User: The only tryptophan in this target sits close to the end of the chain and looks like the landmark of the binding site. The target is a DUF5104 domain-containing protein from Eubacteriales, and the binder is a nanobody. Numbering simply runs along each chain.

Target sequence: MFSQNSKKDIEDINKQISSFFEFIDGDIQEYSGDCASSSENNNGNKRIELDGMYHISTSKNEYYLNFYMVYKADDVPSDIGLSKIEIATEQTVNRENFMWDTSENGIFVVRE

Starting binder sequence: EVQLVESGGGLVQAGGSLRLSCVASGIDLDDHVMAWYRQPPGNERDWVATIFKKYIKYADSVKGRFTVSRDNAKNTLYLQMNSLEPEDTATYYCWDFRNKIWGQGTLVTVSS

Co-folded model of the target and the binder:
């Protein structure tokens, strides 16, 4: 599932998964969004990236969830796979200086 | 019935700016993953940028020069294009990932 370039520390990933599920509060009532694809061709070498972008409403809160994966990477096959999942509350995303954390691959709960 | 109508294209000299509009009907733009694509003469359509609520992502070739925005009251998606180069010459389309529809396109010609 995860790409070879996102293979860091299995114990940390397990902790990230637990934090992810604990972060979501309430029952999912509604969601919107989609998975967007982008493609580039560099001298016959194709790269296809997928960006999932979702807004999720639960009985208690509103969340933004995104994922990033590489579906095709002729030049860099080790990139292929799921690289990142991020989730934040709508309140966090609406802060003036909010930026998604793009520095590392993994599963992240974006607080503050 | 869902419709997307692009406008704002034209002839501009290199280094100039243009703002494209995509007026949507039959959908609420804020709830859909939308994108700008462009098709240079004689070439395939290339991804330019994607927007969904607070998510915005740009192709590397346009980062820092193009800005996507949305006016929810007018149900209109914008593409502000600055520092235009001849390589930006293309027909620009907006795209709705949910309904899988294109607009008619608007032609941008950048002369050197």
């Amino acid at each position: 599932m995860f790409s070879q370039n996102s293979k860091k520390d299995i114990e940390d990933i397990n902790k990230q998964i637990s934090s992810f599920f604990e972060f979501i509060d309430g029952d999912i009532q509604e969601y919107s969004g989609d998975c967007a694809s982008s493609s580039e061709n560099n001298n016959g070498n194709k790269r296809i990236e997928l960006d999932g972008m979702y807004h999720i409403s639960t009985s208690k809160n509103e969340y933004y969830l995104n994922f990033y994966m590489v579906y095709k990477a002729d030049d860099v096959p080790s990139d292929i796979g799921l690289s990142k999942i991020e989730i934040a509350t709508e309140q966090t995303v609406n802060r003036e200086n909010f930026m998604w954390d793009t520095s590392e691959n993994g599963i992240f709960v974006v607080r503050e | 019935e869902v419709q997307l109508v692009e406008s704002g294209g034209g002839l501009v000299q290199a280094g100039g700016s243009l703002r494209l509009s995509c007026v949507a009907s039959g959908i609420d733009l804020d709830d859909h993953v939308m994108a700008w694509y462009r098709q240079p003469p004689g070439n395939e359509r290339d991804w330019v940028a994607t927007i969904f609520k607070k998510y915005i992502k740009y192709a590397d070739s346009v980062k820092g020069r193009f800005t996507v925005s949305r006016d929810n009251a007018k149900n209109t998606l914008y593409l502000q294009m600055n520092s235009l180069e001849p390589e930006d010459t293309a027909t620009y389309y907006c795209w709705d990932f949910r309904n899988k529809i294109w607009g008619q396109g608007t032609l941008v010609t950048v002369s050197s």

What does the site look like before anything is changed?

Advisor: First, a caution: nothing here was measured in a laboratory; the structures and the binding effects are all computational predictions. In the starting model, the target's tryptophan, W100, is packed against Y55 in the binder's CDR2. Nearby, K57 of the binder forms salt bridges with the target's E49 and D51, and K54 packs on V93. F52 covers S32, G33, M53, Y54 and H55, while K53 lies on H55 and Y64. From CDR3, F97 packs on D34 and A36, close to where V33 of CDR1 meets G33 and D34.

User: Round one pairs K54G in CDR2 with F97Y in CDR3. Summarise the binding consequence for the target.

Advisor: Strongly reduced binding, by prediction, so the starting design remains the current lead. K54 had packed on the target's V93, and F97 on D34 and A36. The double mutant gives no reliable model, so its new contacts are unknown. Glycine has no side chain with which to cover V93, which may matter, but the pair can't be separated.

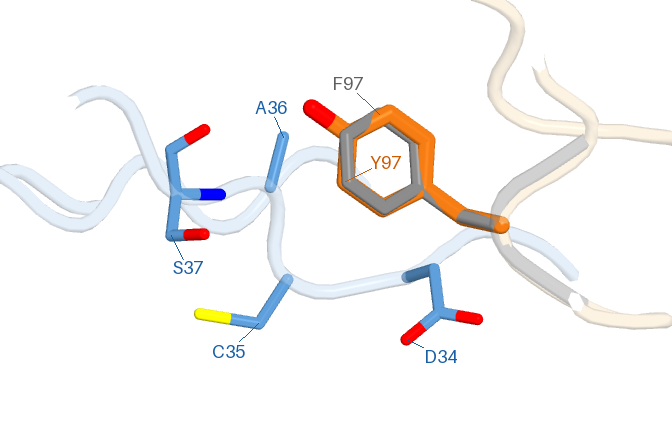
Close-up of F97Y laid onto the earlier design's pose, with the old side chain in gray, the new one in orange and the target's D34, C35, A36 and S37 in blue. Throughout, dashed lines are the polar contacts of just the one model drawn; the discussion ignores those that don't recur across predictions.

User: Round two puts K54G together with K57R, both in CDR2. True or false: this variant would outperform the current lead.

Advisor: False; it is predicted to underperform by a wide margin, and the lead is unchanged. K57 had held the target's E49 and D51 through salt bridges, and K54 had packed on V93. No trustworthy pose shows what replaces them. Arginine keeps the positive charge, so loss of charge at 57 can't be the explanation, and the contacts don't supply another.

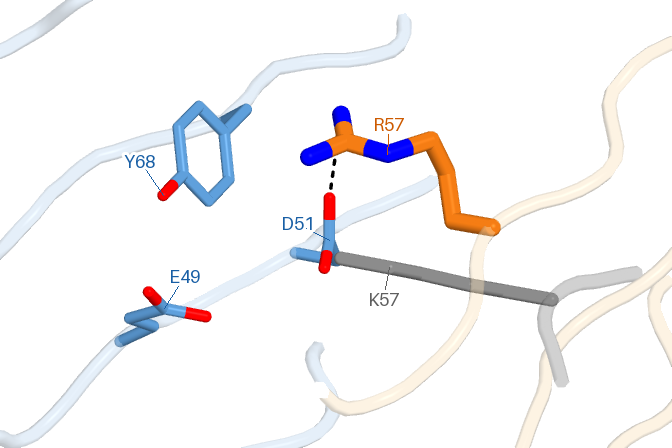
Close-up of K57R with the target's E49, D51 and Y68.

User: Round three is a single mutation, F52I in CDR2. Good or bad for binding?

Advisor: Bad, and the predicted loss is large, so F52 stays. That phenylalanine had spread over the target's S32, G33, M53, Y54 and H55. The model of the mutant is too uncertain to show what I52 touches. Isoleucine is smaller and not aromatic, so it may cover less of that broad patch in this pose.

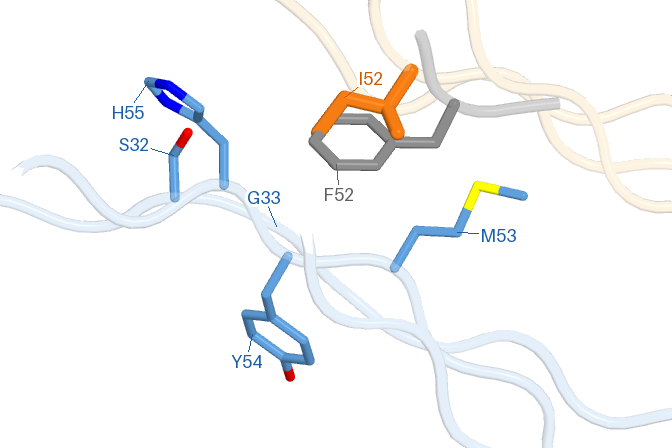
Close-up of F52I with the target's S32, G33, M53, Y54 and H55.

User: Round four combines F52N with F97Q. Were the binder to carry both, how would it fare against the current lead?

Advisor: Likely far worse, according to the predictions, and neither mutation is kept. The two phenylalanines had packed on different patches: F52 on S32, G33, M53, Y54 and H55 of the target, F97 on D34 and A36. The variant's own contacts can't be read with confidence. Both replacements are polar and have no aromatic ring, so lost packing is a plausible cause, though not one that can be assigned to either position.

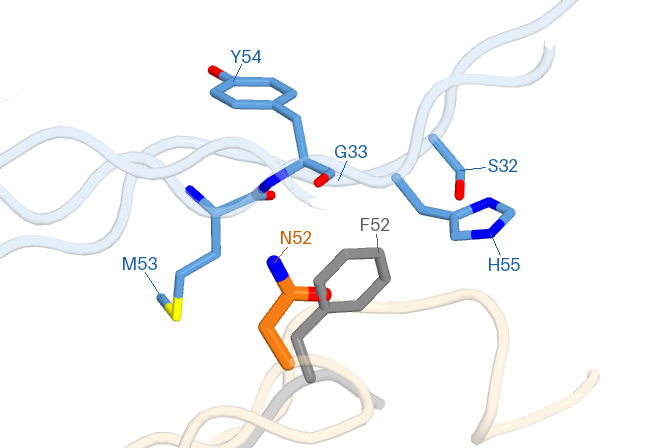
Close-up of F52N laid onto the earlier design's pose, with the target's S32, G33, M53, Y54 and H55.

User: Round five brings D31Y in CDR1 and Y55H in CDR2. Summarise the binding consequence.

Advisor: Much reduced binding is predicted, and the lead stands. D31 had made only slight contact with the target's S32 and G33, whereas Y55 packed on M53 and W100. The new interface is unresolved. Histidine offers a smaller aromatic surface than tyrosine, which might weaken the hold on W100, but D31Y changed at the same time and could share the blame.

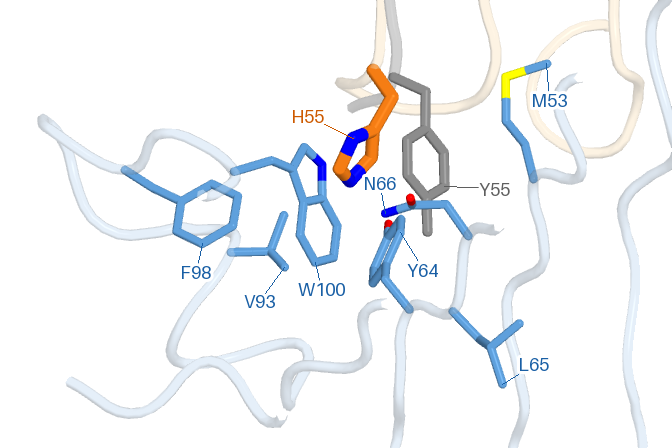
Close-up of Y55H laid onto the earlier design's pose, with the target's M53, Y64, L65, N66, V93, F98 and W100.

User: Round six tries Y55F with F97K. True or false: it would outperform the current lead?

Advisor: False; the two are predicted to tie, so the lead is kept as it was. This time the new contacts are visible. F55 still packs on the target's M53 and W100, and adds Y64, L65 and N66. K97 gives up A36 but stays on D34, now with a salt bridge. The aromatic ring at 55 and the opposite charges at 97 and D34 may together offset what was lost.

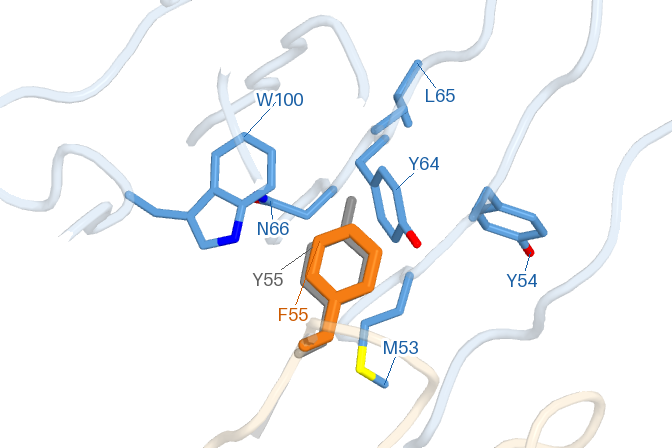
Close-up of Y55F with the target's M53, Y54, Y64, L65, N66 and W100.

User: Round seven takes K57S in CDR2 and R98Y in CDR3. Good or bad for binding?

Advisor: Bad, with a large predicted drop, so both original residues remain. K57 had formed salt bridges with the target's E49 and D51; R98 only grazed G33 and D34. The mutant's pose is too unsure to list contacts. Serine carries no charge to answer that acidic pair, a likely part of the loss, though R98Y removes a positive charge as well.

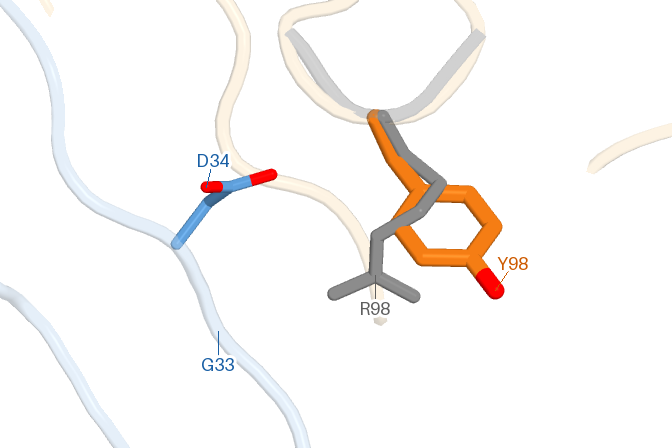
Close-up of R98Y laid onto the earlier design's pose, with the target's G33 and D34.

User: Round eight joins D31R to K57G. Were the binder to carry them, how would it fare against the current lead?

Advisor: Likely worse, by a clear step in the predictions, and the lead doesn't change. K57 had made the salt bridges to the target's E49 and D51, while D31 had light contact with S32 and G33. Where the new residues settle is not established. Glycine can't supply a charge for E49 and D51, which may explain some of the drop; the effect of D31R alone is unknown.

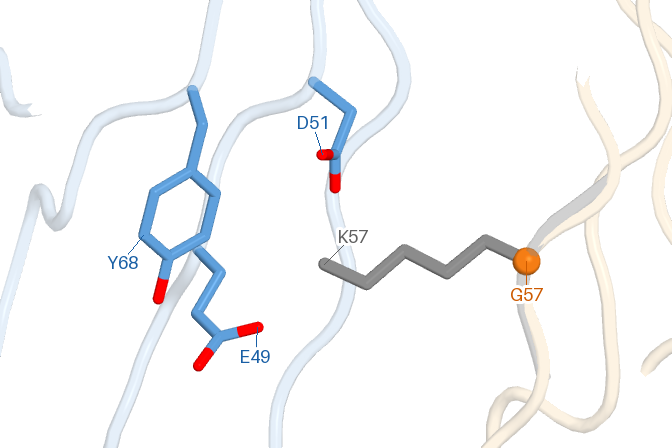
Close-up of K57G laid onto the earlier design's pose, with the target's E49, D51 and Y68.

User: Round nine isolates K54G. Summarise its binding consequence.

Advisor: Reduced binding is predicted, so K54 stays in the lead. The lysine had packed on the target's V93, and the glycine version has no dependable pose. In this setting, the missing side chain probably costs that contact with nothing evident in return.

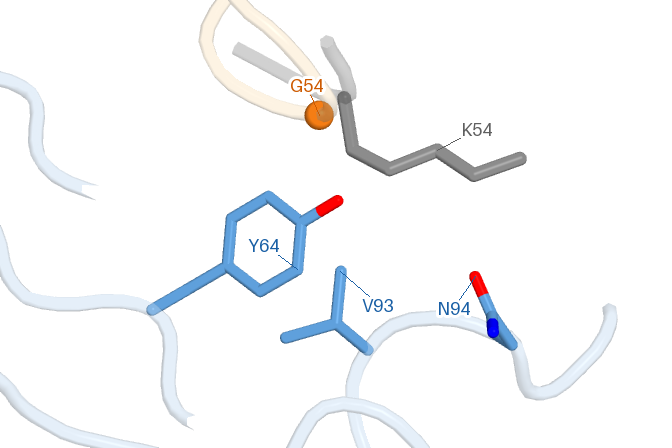
Close-up of K54G laid onto the earlier design's pose, with the target's Y64, V93 and N94.

User: Round ten changes two CDR2 lysines, K53I and K57R. True or false: this would outperform the current lead?

Advisor: True; it is predicted to be better, and the lead now carries both mutations. K53 had packed on the target's H55 and Y64; I53 keeps Y64 and makes a backbone H-bond to W100. R57 retains the salt bridges to E49 and D51 and adds an H-bond to S38 and packing on Y68. The pose shifts too: K54 gains H-bonds to the backbones of V93 and R95 and packs on F98, while V33 leaves G33 and F52 leaves S32 and G33. Arginine's larger charged group may help at 57, but the gain belongs to the pair.

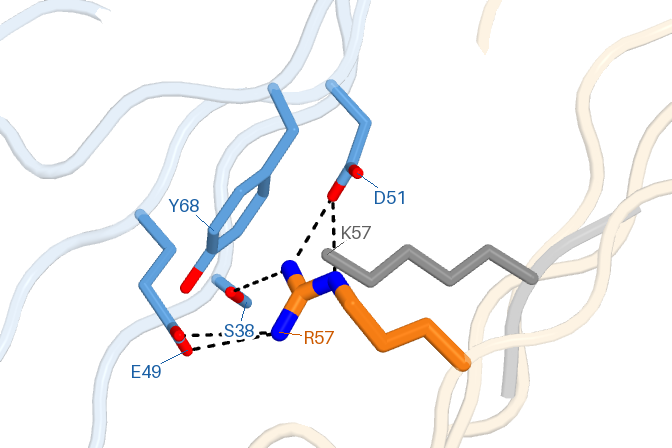
Close-up of K57R with the target's S38, E49, D51 and Y68.

User: Round eleven adds F52I and F97Y to that lead. Good or bad for binding?

Advisor: Good, by prediction, and both join the lead. In the shifted pose F52 was packing on the target's D51, G52 and M53, and I52 keeps all three. Y97 stays on A36 as F97 did, then adds packing on S37 and an H-bond to its backbone. W47 also gains a backbone-to-backbone H-bond with S39. Tyrosine's added polar group plausibly helps at 97, but the mutations weren't separated.

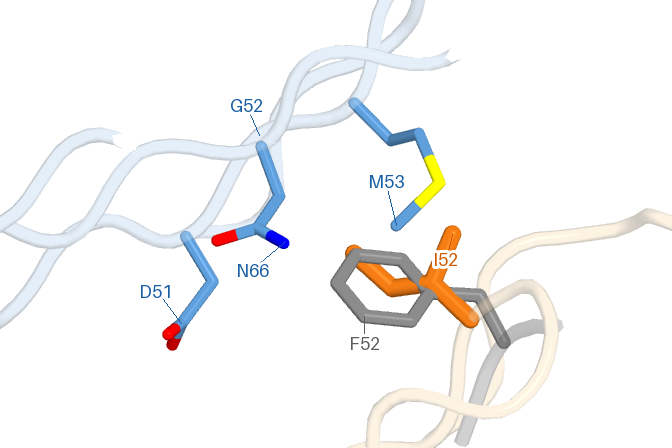
Close-up of F52I with the target's D51, G52, M53 and N66.

User: Round twelve places K54D and A59N in CDR2. Were the binder to carry both, how would it fare against the current lead?

Advisor: Likely far worse, the predictions say, so neither is carried forward. K54 had H-bonded to the backbones of the target's V93 and R95, packed on V93 and F98, and shared a backbone-to-backbone H-bond with W100. D54 holds nothing steadily. N59 does pack on N94, where A59 had only brushed E40, but the whole pose is different. Reversing the charge at 54 may contribute, although A59N can't be ruled out.

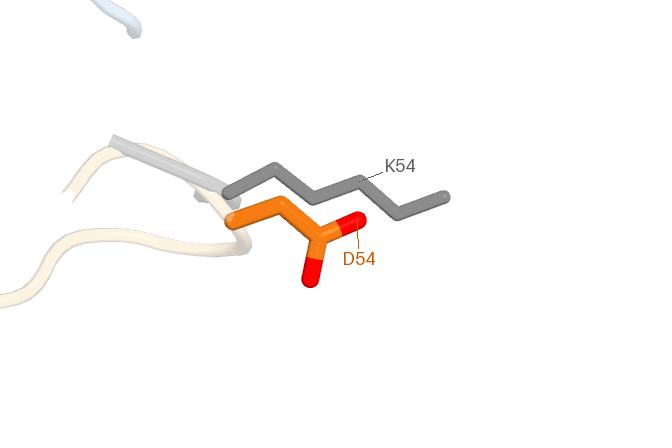
Close-up of K54D, the old binder laid onto the new pose, with no target residue close enough to be drawn.

User: Round thirteen is Y55F alone. Summarise the binding consequence.

Advisor: Severely reduced binding is predicted, and Y55 is retained. In the current lead this tyrosine H-bonds to the target's D51 and packs on D51, M53, N66, W100 and T102. No firm pose emerges for F55. Phenylalanine keeps the ring but lacks the hydroxyl, so losing the H-bond to D51 is the likely reason; the starting pose had no such bond.

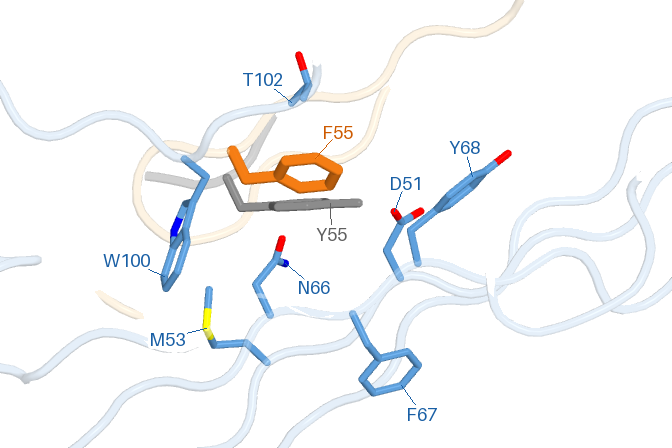
Close-up of Y55F with the target's D51, M53, N66, F67, Y68, W100 and T102.

User: Round fourteen tests K54G on the current lead. True or false: it would outperform it?

Advisor: True; better binding is predicted, and G54 enters the lead. The lysine's H-bonds to the backbones of V93 and R95 go, as does its packing on V93 and F98, but the backbone-to-backbone H-bond with W100 survives. As the pose shifts, I53 moves from the target's Y64 to V93, D31 H-bonds to Y64, and T50 packs on D51. W47 loses its H-bond with S39, and Y55 its packing on N66. Removing the bulky lysine may make room for I53 on V93.

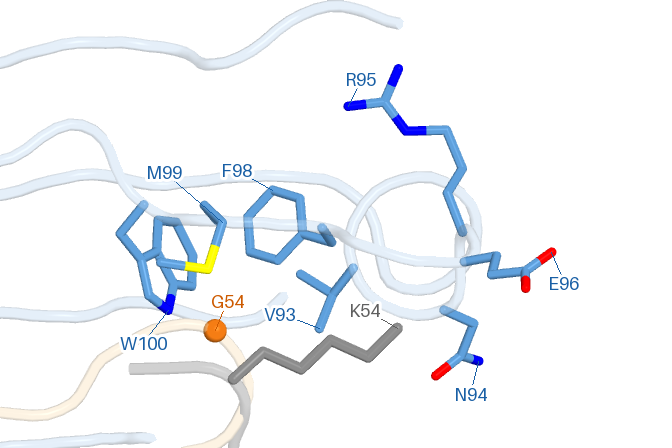
Close-up of K54G with the target's V93, N94, R95, E96, F98, M99 and W100.

User: Round fifteen is V33K in CDR1. Good or bad for binding?

Advisor: Bad, with a large predicted loss, so V33 stays. The valine packs on the target's D34 and A36, and the lysine variant has no settled pose. A long charged side chain probably suits this packed spot poorly, even with acidic D34 beside it.

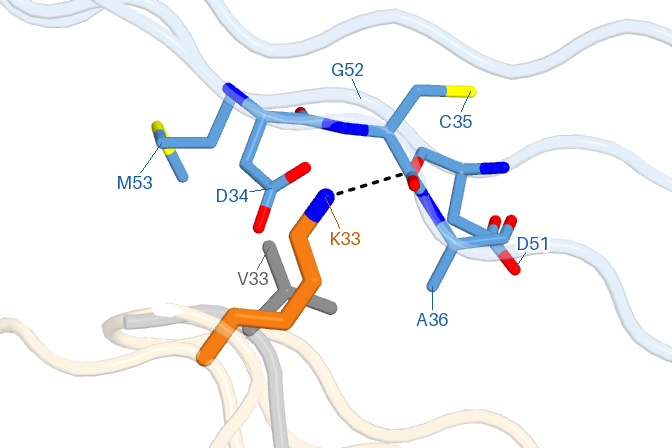
Close-up of V33K with the target's D34, C35, A36, D51, G52 and M53.

User: Round sixteen is G54A. Were the binder to carry it, how would it fare against the current lead?

Advisor: Likely far worse, in the predictions, so G54 is kept. A54 still makes a backbone H-bond to the target's W100, yet the pose shifts. D31 loses Y64, T50 loses D51 and I53 loses V93. In exchange, D46 H-bonds to the backbone of N41, W47 regains S39 and Y55 regains N66. Even one added methyl may be too bulky here, though the contacts don't fully account for so large a drop.

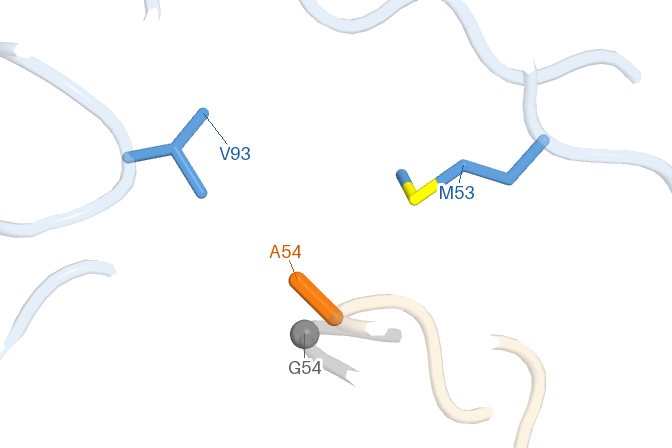
Close-up of G54A, the old binder laid onto the new pose, with the target's M53 and V93.

User: Which design stands at the end?

Advisor: The round fourteen design, carrying F52I, K53I, K54G, K57R and F97Y. It is predicted to be far better than the start, with a confident modelled interface.

Final binder sequence: EVQLVESGGGLVQAGGSLRLSCVASGIDLDDHVMAWYRQPPGNERDWVATIIIGYIRYADSVKGRFTVSRDNAKNTLYLQMNSLEPEDTATYYCWDYRNKIWGQGTLVTVSS

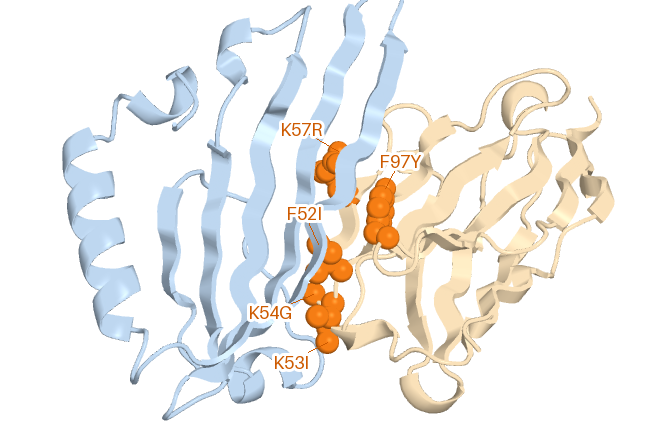
The whole final complex, with the target in pale blue, the binder in pale orange and the side chains that differ from the start as orange spheres.

User: So what does this target want from a binder?

Advisor: The predictions favor a positive charge at 57 facing the target's E49 and D51. Arginine is in the best design, while serine and glycine came with losses, each alongside another mutation. At 55 they favor tyrosine, which reaches W100 and H-bonds to D51; phenylalanine only tied in the starting pose, paired with F97K, and failed alone later.

Position 54 depends on its surroundings. Glycine hurt the starting design but helped once the neighboring residues and the pose had changed, after which even alanine was costly. Aspartate also fared badly, though alongside A59N.

Isoleucine at 53 suits V93 in the final pose. At 52 it works beside D51 and M53, yet the same mutation failed alone at the start, so greasy packing there must match the pose. Small, nonpolar V33 suits D34 and A36, where lysine is best avoided. Tyrosine at 97 adds an H-bond to the backbone of S37, but its benefit was seen only together with F52I.

R98, now salt-bridged to D34, and D31, H-bonded to Y64, look worth keeping, though their replacements were never tested alone. The broader lesson is to keep the charge and tyrosine contacts, and to judge each mutation again whenever the pose moves.